# A nanobody against cytochrome b-c1 complex subunit 6

The starting design was a nanobody that sat against the helices of a green plant protein, cytochrome b-c1 complex subunit 6, using its framework as well as its three CDR loops. All structures and binding effects described here came from computational prediction, not from experiments.

Target sequence: MSDEEVVDPKATLEVSCKPKCVRQLKEYQACTKRVEGDESGHKHCTGQYFDYWHCIDKCVAAKLFDHLK

Starting nanobody: QVQLVESGGGLVQPGGSLRLSCVASGFSFSDPGRRAMGWFRQAPGKEREGLSLILLYGGGATSYSDSVKGRFTISRDNAKNTVYLQMNSLKPEDTAVYYCVAAFLTYRGIYDYWGQGTQVTVSS

Residues are numbered sequentially along each chain, not by an antibody scheme. A hydrophobic patch near the target's C-terminus anchored the pose: target Leu68 was surrounded by binder Phe40, Leu53, Val101, Ala103, Asp112 and Trp114, and target Leu64 and Phe65 extended the patch. Elsewhere, CDR2 lay across target Asp57, Lys58 and Ala61, while Arg34 of CDR1 formed a salt bridge with target Glu14.

## CDR2 and CDR3 along the target helices

Round 1 tried G58P+L105V, which ranked far worse than the starting design. Binder Gly58 in CDR2 had grazed target Asp57, and Leu105 in CDR3 had rested on target Leu64. The variant had no reliable pose. Proline may have strained the loop, but the two replacements were not tested separately.

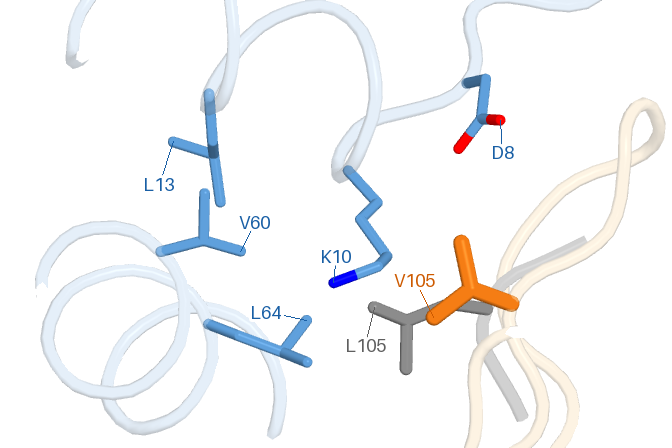
L105V near target Lys10, Leu13, Val60 and Leu64, with the old side chain in gray, the new one in orange and target residues in blue. In every panel, a dashed line is a polar contact in that particular model; the discussion ignores those that don't recur across predictions.

Round 2 tried G58R, and predicted binding was stronger. Where glycine had offered no side chain, arginine formed salt bridges with target Glu14 and Asp57 and lay against target Trp53. A long, positive side chain plausibly suited this pair of acids beside an aromatic ring. The variant became the parent, the design on which further replacements were made.

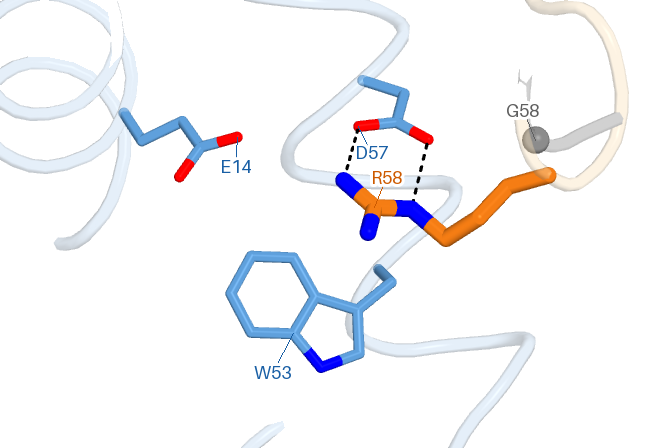
G58R with target Glu14, Trp53 and Asp57.

## CDR3 and the hydrophobic patch

In round 3, V101W+I110N was predicted to be severely damaging. In the parent, binder Val101 touched target Leu68, and binder Ile110 nestled against target Leu13, Leu64 and His67. No dependable pose emerged for the variant. Tryptophan may have crowded the patch, asparagine may have been too polar for it, or both.

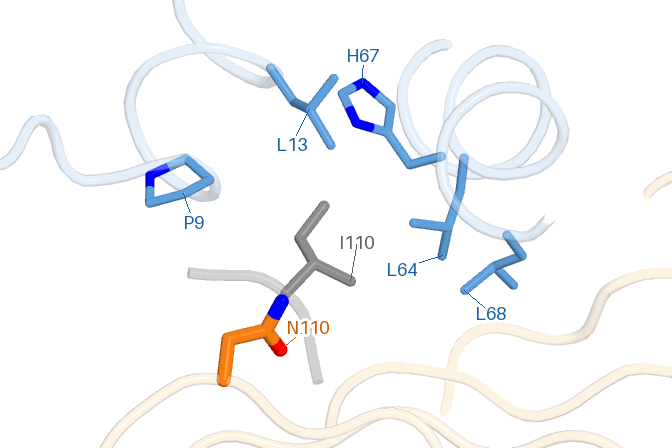
I110N overlaid on the parent's pose, near target Leu13, Leu64 and His67.

V101P+A103V, in round 4, ranked far worse. Binder Val101 and Ala103 had both met target Leu68, and the variant could not be placed with confidence. Proline removes a backbone hydrogen bond donor and valine needs more room than alanine, so either could have disturbed a close fit.

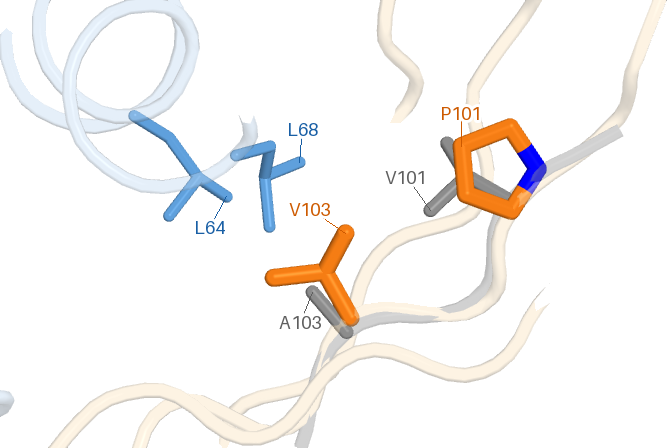
V101P+A103V overlaid on the parent's pose, beside target Leu64 and Leu68.

Round 5 brought Y107K+I110F, and the predicted effect was negative. Binder Lys107, like the tyrosine before it, only skimmed the target's N-terminal loop. Binder Phe110 kept the contacts with target Leu64 and His67 but exchanged Leu13 for Leu68. The ring may have fitted less well than isoleucine, although its effect was not isolated.

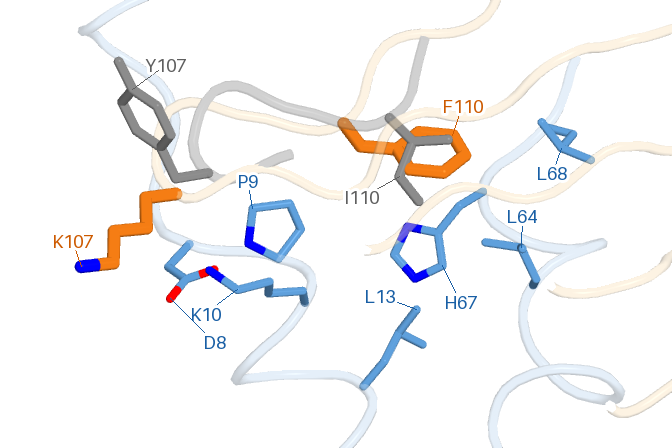
Y107K+I110F with target Asp8, Leu13, Leu64, His67 and Leu68.

## The acidic site and the target's N-terminal loop

With R58Y+T62M in round 6, predicted binding was much weaker. Binder Arg58 had bridged target Glu14 and Asp57, whereas binder Thr62 had only brushed target Ala61. Losing the charge pairing was a plausible cause, but there was no trustworthy pose to inspect, and the methionine could have contributed.

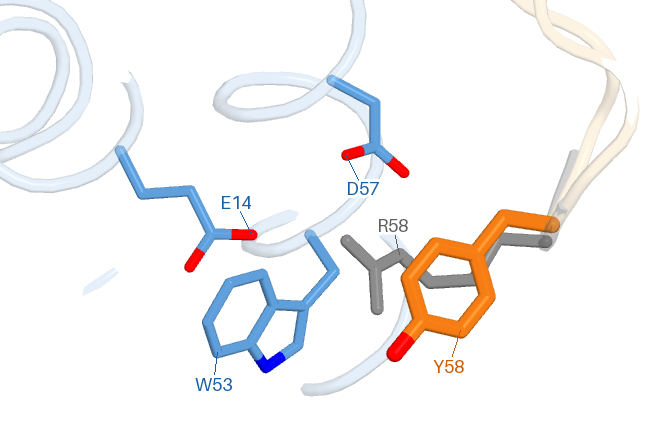
R58Y beside target Glu14, Trp53 and Asp57.

Round 7 tested Y107R alone, and it ranked about level with the parent. Binder Tyr107 had lightly touched target Val7, Asp8 and Pro9. Arginine also reached target Glu4 and Val6, but only faintly and without forming a salt bridge. A new contact between binder Ser63 and target Ala62 brought no evident benefit.

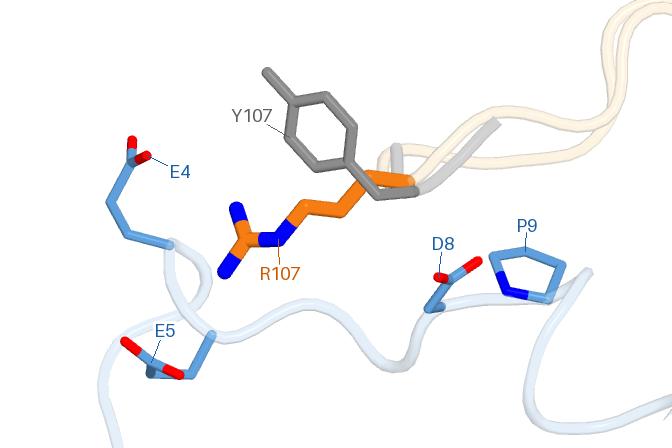
Y107R near target Glu4, Glu5, Asp8 and Pro9.

Y107N, in round 8, was predicted to be tolerated, with no gain. The shorter asparagine had no lasting contact with the target, suggesting that the tyrosine's light touches had contributed little.

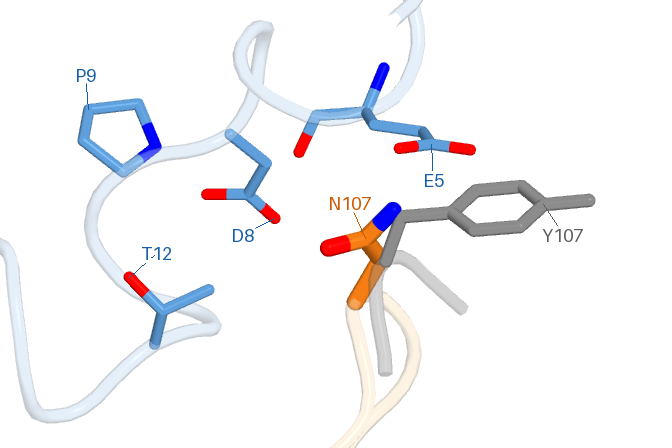
Y107N near target Glu5, Asp8, Pro9 and Thr12.

Round 9 combined R58M+G109M, with a strongly negative predicted effect. Methionine could not reproduce the salt bridges of binder Arg58, and no convincing pose was found. Binder Gly109 had made no stable target contact, but glycine can permit loop shapes that other residues resist, so either replacement might have been responsible.

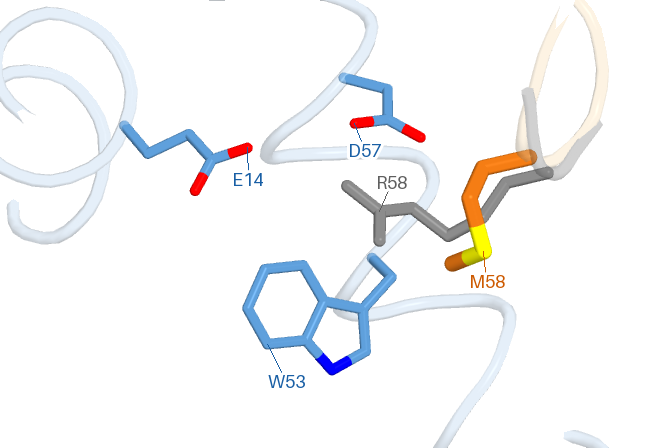
R58M beside target Glu14, Trp53 and Asp57.

## Around target Asp8 and Lys10

R34Y+Y57W left the ranking essentially unchanged in round 10. Binder position 34 gave up its salt bridge with target Glu14 and leaned on target Lys10 instead. Binder Tyr57 had hardly reached target Asp57 and Val60, whereas tryptophan hydrogen-bonded to the first and pressed against the second. The framework gained contacts with target Phe65 and Lys69, while its Trp114 left target Leu68. Gains and losses may have cancelled.

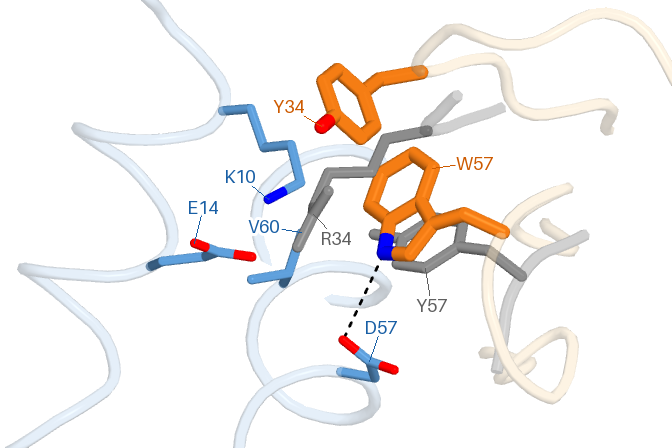
R34Y+Y57W with target Lys10, Glu14, Asp57 and Val60.

In round 11, Y107L had a neutral predicted effect. Leucine settled against target Asp8 more firmly than tyrosine had, but a hydrocarbon side chain probably had little to gain from an acidic neighbor.

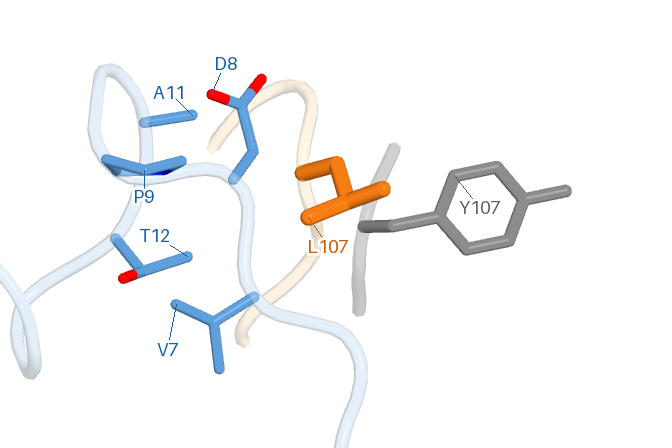
Y107L near target Val7, Asp8 and Pro9.

Round 12 tried Y107H, and predicted binding stayed about the same. Histidine also turned a glancing touch on target Asp8 into a closer one, again with no apparent reward. The parent still carried only G58R.

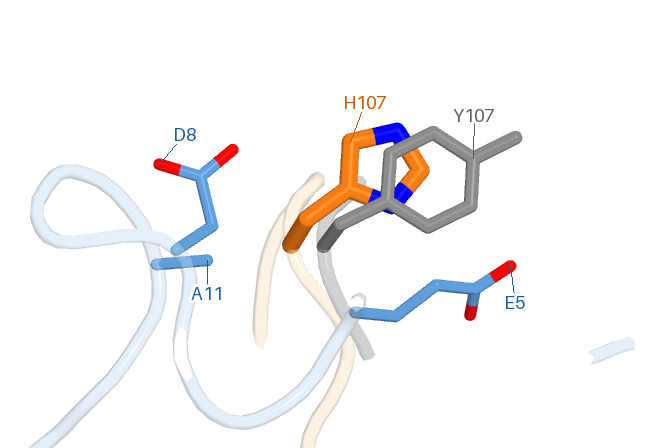
Y107H near target Glu5, Asp8 and Ala11, with the parent overlaid on the variant's pose.

L105D+R108F, in round 13, ranked alongside the parent. Binder position 105 lost its packing against target Leu64 and merely grazed Leu13, while binder position 108 lost a faint touch on target Val6. Binder Trp114 left target Leu68, but binder Phe40, Leu53 and Ser65 gained contacts with target Lys69, Ala61 and Phe65, respectively, perhaps compensating. The tolerance at position 105 hinted that proline had been the larger problem in round 1.

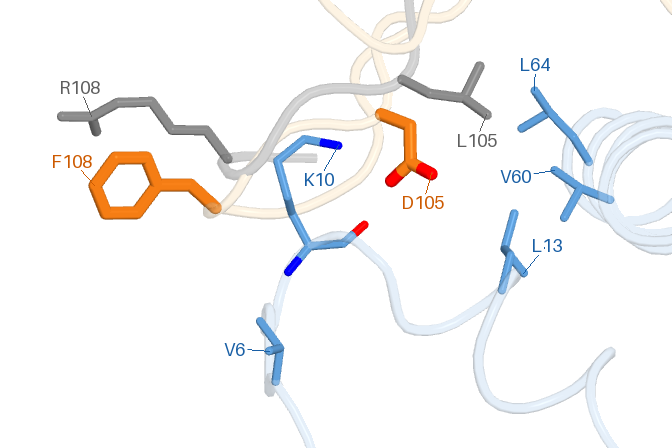
L105D+R108F with target Val6, Lys10, Leu13 and Leu64.

Round 14 paired Y57W+Y107R, which was predicted to be advantageous. In place of tyrosine's marginal contacts, binder Trp57 lay against target Lys10 and Val60 and hydrogen-bonded to target Asp57. Binder Arg107 stayed at the fringe. Binder Arg34 switched its salt bridge from target Glu14 to Asp8, binder Phe40 shifted from target Phe65 to Lys69, and binder Asp112 loosened from target Leu68. Binder Arg58 also came near the like charge of target Lys10.

Since Y107R alone had been neutral, tryptophan appeared to make the difference in this pairing, perhaps through its broad ring and hydrogen bond donor. It had brought no net gain alongside R34Y, so context probably mattered. Both replacements passed into the new parent.

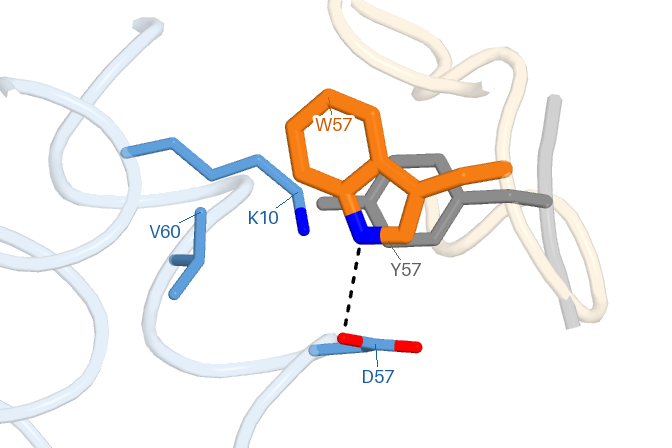
Y57W with target Lys10, Asp57 and Val60.

## The flanks of CDR2 and CDR3

In round 15, G59R+D112K ranked better. Binder Gly59 had lacked a consistent partner, and arginine reached target His54. Binder Lys112 rested on target Leu68, which aspartate had by then scarcely touched, probably because lysine's longer hydrocarbon stem suited a leucine. The close approach of binder Arg58 to target Lys10 also disappeared. Neither replacement could be credited alone, and both were carried forward.

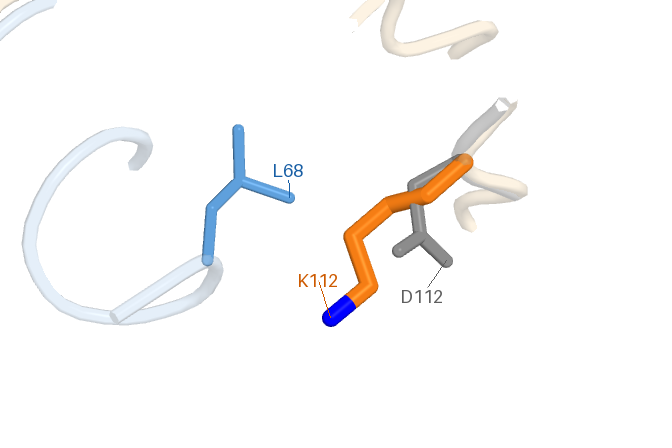
D112K beside target Leu68.

Round 16 tried R35V+R58G, with little change in predicted binding. Binder position 35 made no regular target contact before or after. Returning binder position 58 to glycine removed the salt bridges to target Glu14 and Asp57 and the packing on Trp53. Binder Gly33 also lost a backbone hydrogen bond to target Lys10, and binder Ile110 withdrew from target Leu64 and His67.

The contacts did not explain why these losses cost so little. Possibly binder Trp57 and Arg59 had made Arg58 less necessary. The parent was kept.

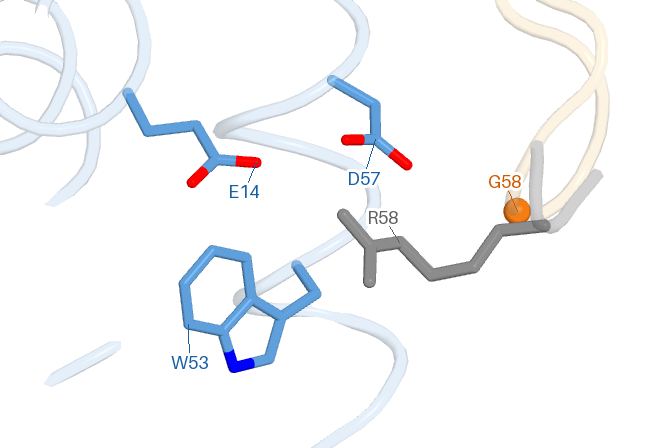
R58G with target Glu14, Trp53 and Asp57.

R107K, in round 17, ranked about the same and was not adopted. Arginine had skimmed target Val6, Val7 and Pro9, and lysine did likewise with Val7, Asp8 and Pro9. This made Phe110 the likelier cause of the decline in round 5, although the parents differed.

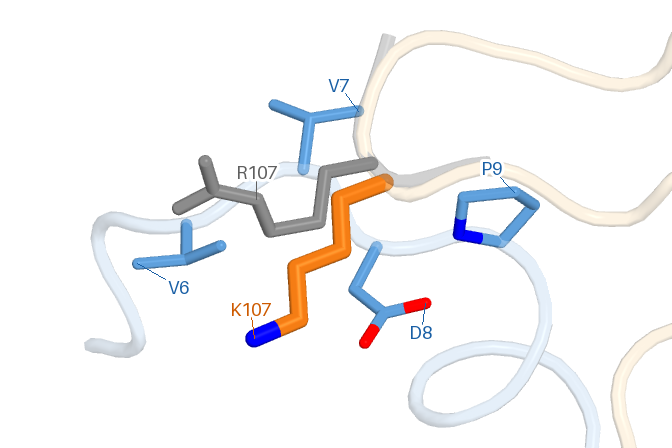
R107K near target Val6, Val7, Asp8 and Pro9.

## The interface as a whole

The best design was the one from round 15. It carried Y57W+G58R+G59R+Y107R+D112K, ranked far better than the start and had a confidently predicted interface.

Final nanobody: QVQLVESGGGLVQPGGSLRLSCVASGFSFSDPGRRAMGWFRQAPGKEREGLSLILLWRRGATSYSDSVKGRFTISRDNAKNTVYLQMNSLKPEDTAVYYCVAAFLTRRGIYKYWGQGTQVTVSS

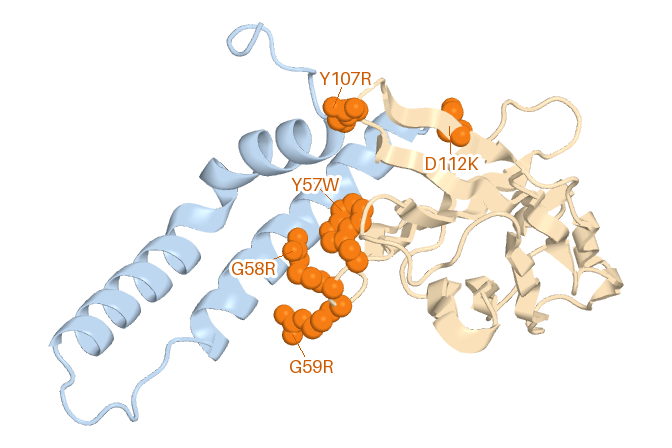
The final complex, with the target in pale blue, the binder in pale orange and the side chains that differ from the start as orange spheres.

The predictions favored a binder that covered target Leu64, Phe65 and Leu68 with closely fitting hydrophobic side chains, here Phe40, Leu53, Ala103 and Ile110. Every variant that altered binder Val101, Ala103 or Ile110 ranked worse. Those replacements all came in pairs, but together they argued against extra bulk, polarity or proline in this core.

Around target Glu14, Trp53, His54 and Asp57, the predictions favored an aromatic, positively charged CDR2. Binder Trp57 supplied packing and a hydrogen bond, and Arg58 supplied salt bridges, although glycine was later tolerated there. Proline, tyrosine and methionine at binder position 58 appeared only in pairs that ranked far worse. Long, basic side chains at binder positions 59 and 112 were favored together.

Binder position 107 accepted varied side chains, and positions 105 and 108 tolerated a joint change. What the predictions rewarded was keeping the hydrophobic core intact while extending CDR2 toward the target's acidic site.